The target is a carrier domain-containing protein from Gammaproteobacteria, and the chain used here may be just one domain of it.

Target sequence: MKDDIEKHLGQFWDKRALEIVDDPLSVDDLGAPMESVMAIEALVDIGKMLKVKIPVDVVIRNGGYETKEQFVKLVTSGILKHLKEKAHA

Starting design, a 79-residue minibinder: SKEKEEYYKENDKITFKMFLHILRKLLKKKGIEVSEEMEKKLEKAYIKMAKEGRKGSYKLAAKQFKKDHDKIIEEFANQ

Structure prediction before any mutation:
Amino acid sequence: MKDDIEKHLGQFWDKRALEIVDDPLSVDDLGAPMESVMAIEALVDIGKMLKVKIPVDVVIRNGGYETKEQFVKLVTSGILKHLKEKAHA
Amino acid sequence: SKEKEEYYKENDKITFKMFLHILRKLLKKKGIEVSEEMEKKLEKAYIKMAKEGRKGSYKLAAKQFKKDHDKIIEEFANQ
């Protein structure tokens, strides 16, 4: 399960990744909006794969993601934490 | 499908509120208050960015959102 989620998220990043915006004023300071929107699309894919609706506010971090590795690890960790908590509820 | 569209709609509103919370703090430091009218314009631009990013390029949609965002802020800062 973990490996499949990480593989999918890595492929998603490679296909859809947002390049760092050059403007010093601001998408970096406000960078989370676009990366949050991108993460929602990735969660739709993962939700279909696992047959579970994954809430965005469980997974998304403020400030966005700087690297592919960070995106993959943090989003996977958030998904697995959500699934573990759901199973114990 | 319809369920996918509702998921996007609900979550785009959630992430917009997260963005707006940060933006209000930044603009307050500059003496700019985010009115209800300003918020509605920012939300419209944000939702447009989200839809265009998913259809095509997130990079291009983000660049367009930055332009729309800055224009909205400038418009209300001059009132």

The target's site combines a helical face, bearing S36, V37, M38, I40, E41 and V44, with loop residues including K53, I54, V56, I60 and N62. Target R16 and the loop around V27 and D28 also take part. The binder approaches with three helices.

All structures and binding outcomes here are computed predictions, not measurements. Each step places mutations in the working design, meaning the best binder so far.

## Step 1: A62→D

Binder A62, in helix 3, rests against target M34. The A62→D variant is predicted to show weaker binding than the starting design, which we keep.

No reliable bound arrangement emerges, so there are no new contacts to read. A plausible cause is the cost of stripping water from a carboxylate beside a nonpolar methionine.

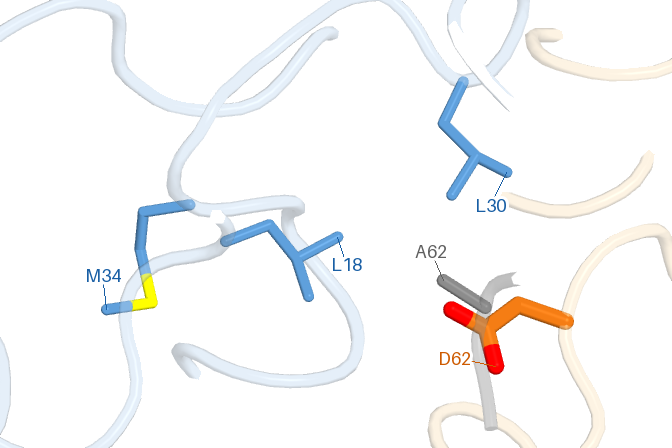
A62→D near target L18, L30 and M34, with the old side chain in gray, the new one in orange and target residues in blue. Only one of the repeated predictions is pictured each time, with dashes for its possible hydrogen bonds; some don't hold up in repeat predictions, and the text doesn't count them.

## Step 2: M18→Y + A50→L

Binder M18, in helix 1, grazes target I60 and N62, while A50, in helix 2, sits against target V37. Given M18→Y + A50→L, the variant is expected to fall short of the working design in binding, and is set aside.

Its placement on the target is again uncertain. Both side chains grow, so crowding is possible, but neither mutation can be singled out.

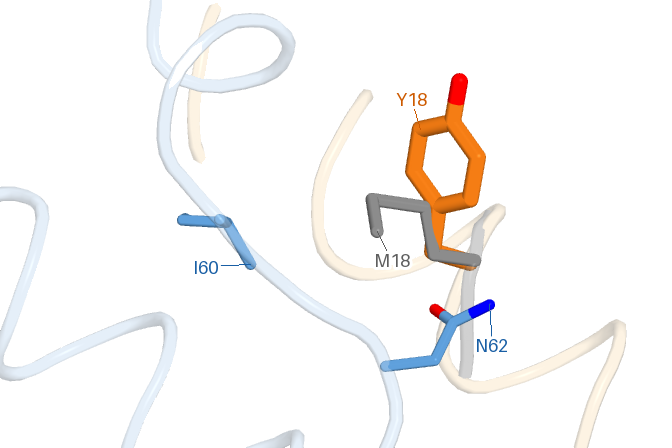
M18→Y laid onto the earlier design's pose, beside target I60 and N62.

## Step 3: I22→S + L26→K

In binder helix 1, I22 lightly brushes target L30, and L26 packs against that same leucine. Basically, I22→S + L26→K pushes predicted binding upward, and this becomes the working design.

Binder S22 just reaches target N62, and K26 skims target V27 and D29. Elsewhere, binder K4 now lies near the similarly charged target K48. Polar side chains, including a lysine near an acidic loop, may suit this edge of the site, though their separate effects are unknown.

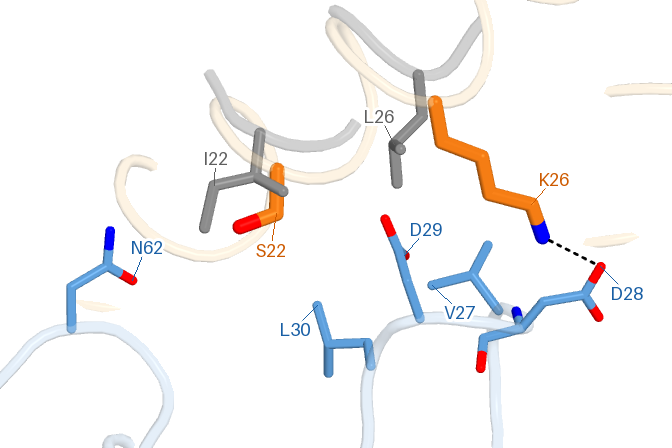
I22→S + L26→K with target V27, D28, D29, L30 and N62.

## Step 4: D12→Y + M18→W

In helix 1, binder D12 has only marginal contact with target V37 and I40, and M18 now leans on target N62. The D12→Y + M18→W variant is predicted to bind more weakly than the working design, so it is dropped.

The tyrosine packs against target V37 and I40, and the tryptophan against I60. However, the binder shifts, and its K4, Y7 and T15 lose their packing with target V44, I40 and V37, respectively. The large rings seem to gain contacts at their neighbors' expense.

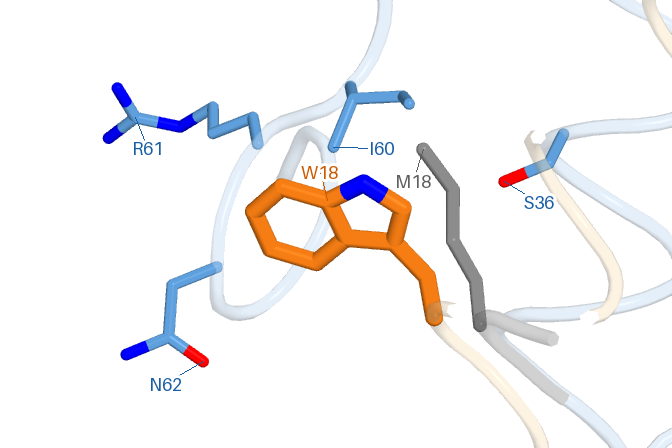
M18→W among target S36, I60, R61 and N62.

## Step 5: N11→G

Binder N11, in helix 1, lies against target I40 and V56. Given N11→G, the variant is expected to surpass the working design in binding by a wide margin, and takes its place.

Glycine hardly touches either residue, but binder I14 now meets target V56, and binder M18 meets target R61. Glycine usually destabilizes a helix. Here, removing a polar amide from a hydrophobic patch probably outweighs that cost by letting nearby side chains settle.

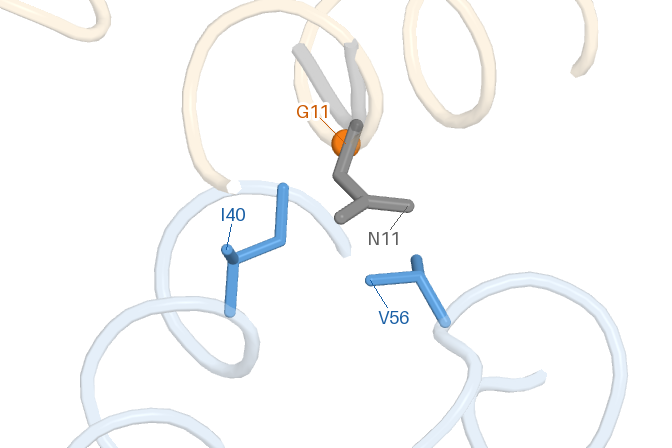
N11→G facing target I40 and V56.

## Step 6: D12→N + R54→V

Binder D12 grazes target V37 and I40. Binder R54, in helix 2, makes a backbone hydrogen bond to target R16 and lies along target E41. Basically, D12→N + R54→V pushes predicted binding sharply downward, and neither mutation is kept.

Asparagine sits much as aspartate did, whereas valine loses the hydrogen bond and scarcely reaches R16 or E41. Helix 1 contacts also rearrange. Losing a long, positive side chain beside a glutamate is a likely cause, although its effect is not isolated.

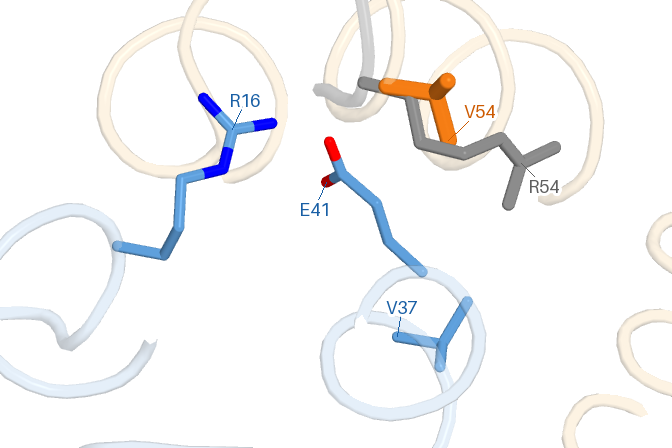
R54→V with target R16, V37 and E41.

## Step 7: I14→E + M18→S

In helix 1, binder I14 contacts target V56 and D57, and M18 contacts target R61 and N62. The I14→E + M18→S variant is predicted to show far weaker binding than the working design, which stays.

The serine hydrogen-bonds to target N62, but the glutamate presses its negative charge against target D57, and binder T15 loses target I40. Repulsion and lost hydrophobic contact plausibly outweigh the new bond.

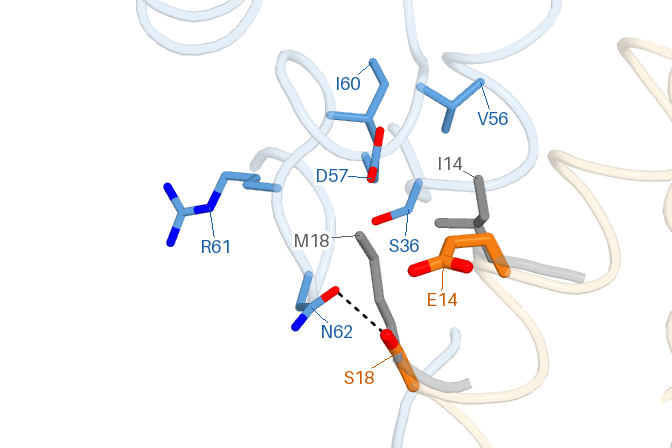
I14→E + M18→S with target S36, V56, D57, I60, R61 and N62.

## Step 8: K4→N + R54→L

Binder K4, early in helix 1, rests on target V44 near target K48, while binder R54 engages target R16 and E41. Given K4→N + R54→L, the variant is expected to fall far short of the working design in binding, and is discarded.

Asparagine only skims V44 and K48. Leucine still packs against E41, but the backbone bond to R16 disappears, as does the hydrogen bond from binder Y58 to E41. Any relief of lysine repulsion apparently cannot offset these losses.

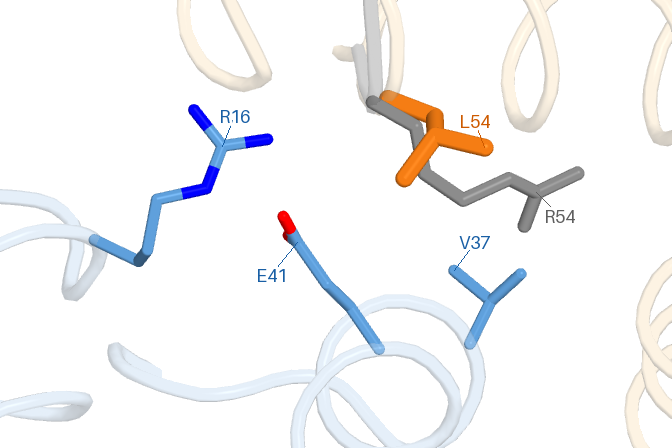
R54→L beside target R16, V37 and E41.

## Step 9: T15→V

Binder T15, in helix 1, nestles against target S36, V37 and I40. Basically, T15→V pushes modelled binding downward, so threonine stays.

Valine retains S36 and I40 but loses V37, as does binder M49. Threonine and valine are nearly the same size, which suggests that the hydroxyl helps the fit, though the contacts do not show how.

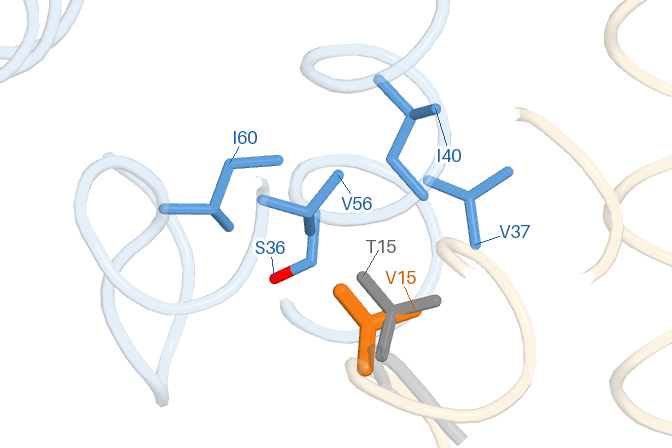
T15→V with target S36, V37, I40, V56 and I60.

## Step 10: Y8→V + T15→G

Binder Y8, in helix 1, spans target I40, E41 and V44, while T15 covers target S36, V37 and I40. The Y8→V + T15→G variant is predicted to bind much more weakly than the working design, and is not carried forward.

Valine reaches only I40, and glycine makes no lasting contact. Although some packing appears elsewhere, shrinking both side chains probably leaves too much of the target helix uncovered.

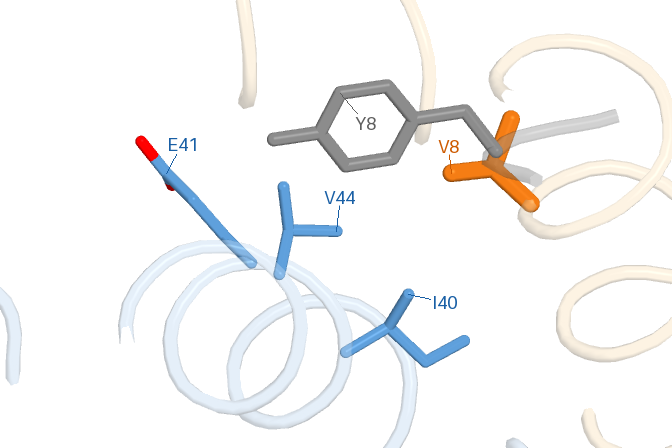
Y8→V opposite target I40, E41 and V44.

## Step 11: G53→S

Binder G53, near the end of helix 2, hydrogen-bonds to target R16 through its backbone. Given G53→S, binding is expected to fall well short of the working design's, so glycine remains.

Serine only brushes R16, and binder G56, in the following loop, also loses its backbone bond to that arginine. Glycine allows backbone angles that other residues resist, and this turn may need them to face R16.

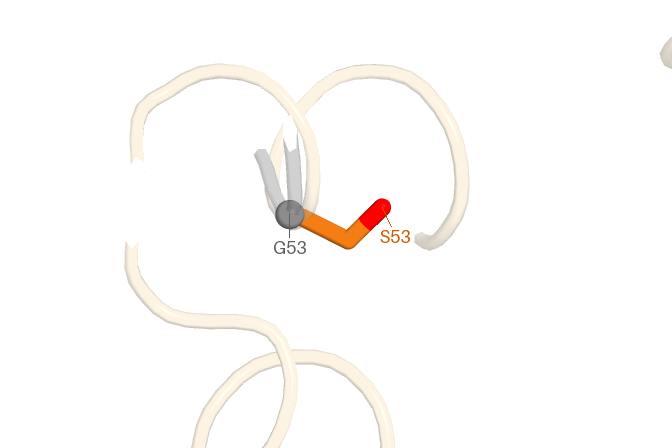
G53→S, with no target residue close enough to be drawn.

## Step 12: D12→S + G53→A

Binder D12 sits at the fringe of target V37 and I40, and binder G53 bonds to target R16. Basically, D12→S + G53→A pushes computed binding steeply downward, and the working design is unchanged.

Serine stays as peripheral as aspartate was. Alanine merely grazes target R16 and M38, and the backbone bonds from binder positions 53, 54 and 56 to R16 all vanish. The resemblance to step 11 points toward a disturbed turn.

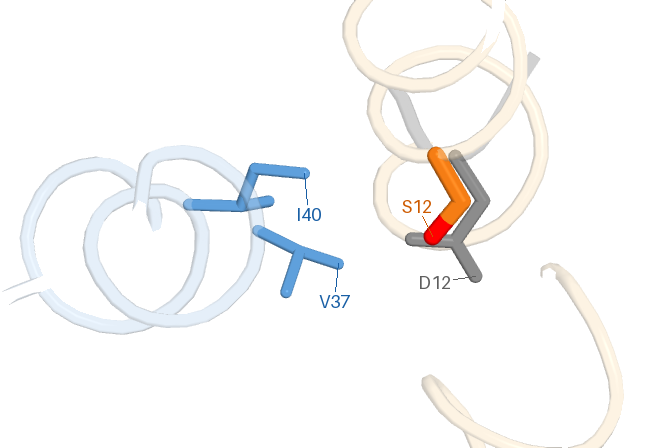
D12→S near target V37 and I40.

## Step 13: K4→W + M18→T

Binder K4 touches target V44 close to the positive charge of target K48, and binder M18 lies against target R61 and N62. The K4→W + M18→T variant is predicted to show stronger binding, and becomes the working design.

Tryptophan spreads over target V44, G47, K48 and K53, while threonine just reaches target I60. Binder E3 gains target K53, binder K66 gains target V27, and binder I14 moves from target V56 and D57 to I60. A broad, uncharged ring should suit a surface made of valine, glycine and lysine stems, but the threonine may also contribute.

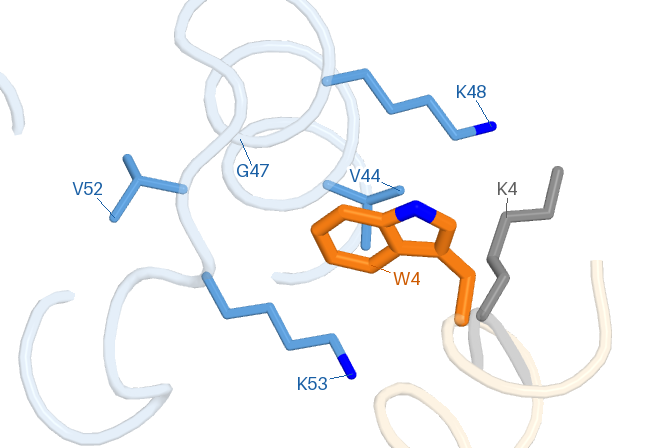
K4→W with target V44, G47, K48, V52 and K53.

## Step 14: R54→P + K63→I

Binder R54 contacts target R16 and E41, and K63, in helix 3, rests against target D28. Given R54→P + K63→I, the variant is expected to trail the working design in binding by a long way, and is dropped.

No dependable pose is found, so any explanation is tentative. Proline could distort the end of helix 2, and each mutation removes a positive charge beside an acidic target residue.

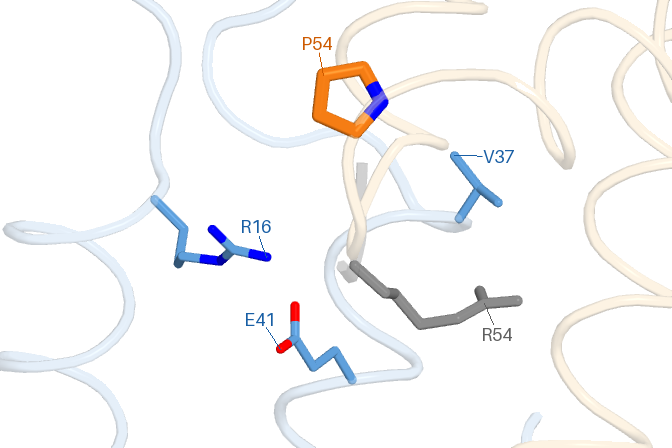
R54→P laid onto the earlier design's pose, with target R16, V37 and E41.

## Step 15: Y8→L + T15→F

Binder Y8 covers target I40, E41 and V44, and T15 meets target S36, V37 and I40. Basically, Y8→L + T15→F pushes predicted binding far downward, and neither is retained.

Leucine keeps I40 and V44 but loses E41. Phenylalanine keeps threonine's partners and adds target V59 and I60, while binder K66 leaves target V27. These contacts do not readily explain so large a drop, though the new ring may be too bulky or the tyrosine hard to replace.

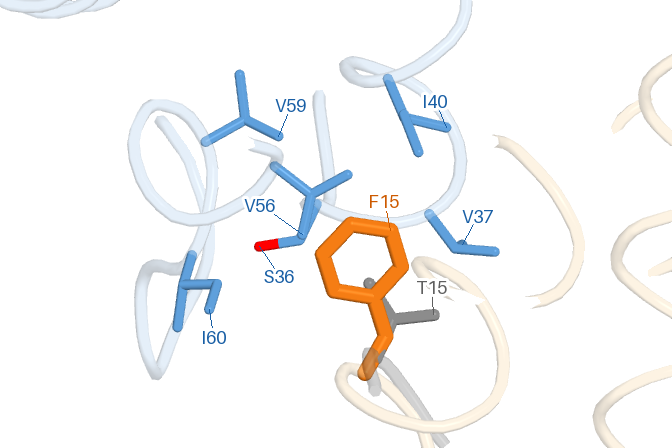
T15→F among target S36, V37, I40, V56, V59 and I60.

## Step 16: G53→Y + K67→F

Binder G53 makes its backbone bond to target R16, while K67, in helix 3, has no persistent target contact. The G53→Y + K67→F variant is predicted to show weaker binding than the working design, which stands.

Phenylalanine likewise finds no steady partner. The new tyrosine packs against target M38 in place of binder Y58, which now hydrogen-bonds to R16. The turn's backbone bonds to R16 are lost again, and the new contacts probably compensate only in part.

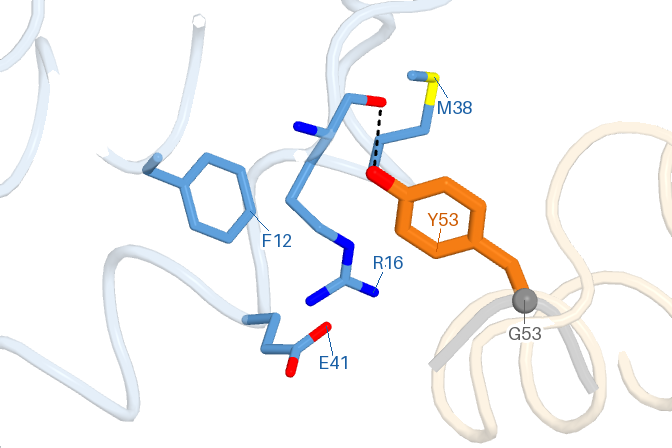
G53→Y with target F12, R16, M38 and E41.

## The resulting design

The best design overall comes from step 13. It carries K4→W + N11→G + M18→T + I22→S + L26→K and is predicted to bind far better than the start, with a confidently modelled interface.

Final sequence: SKEWEEYYKEGDKITFKTFLHSLRKKLKKKGIEVSEEMEKKLEKAYIKMAKEGRKGSYKLAAKQFKKDHDKIIEEFANQ

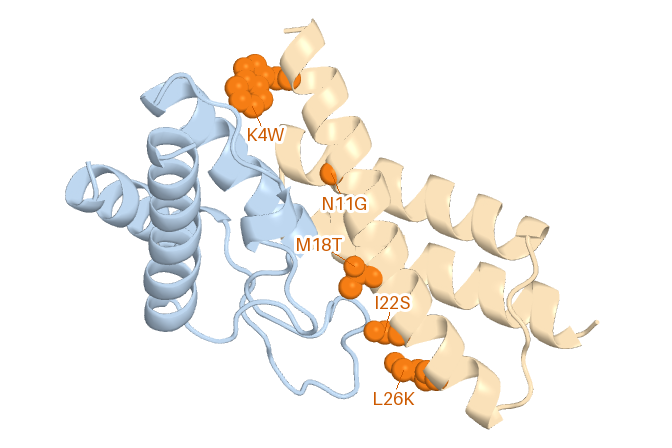
The whole final complex, with the target in pale blue, the binder in pale orange and side chains that differ from the start as orange spheres.

Along binder helix 1, the predictions favor aromatic side chains at 4, 7 and 8 around target V44, with Y7 also hydrogen-bonding to the backbone of target I54. They favor glycine at 11, the clearest single gain, with a hydrophobic residue at 14 and threonine at 15. Polar residues at 22 and 26 are supported only as a pair, as are W4 and T18.

At the end of binder helix 2, they favor glycine at 53 and arginine at 54, whose backbones join that of G56 in holding target R16. Binder R54 and Y58 engage target E41, while binder K63 and K66 reach target D28 and V27.

The predictions disfavor replacing binder G53 or placing aspartate at 62. With less certainty, because the mutations come in pairs, they also disfavor a negative charge at 14, smaller aliphatic residues at 8, nonpolar replacements at 54, and bulky rings at 15 or 18.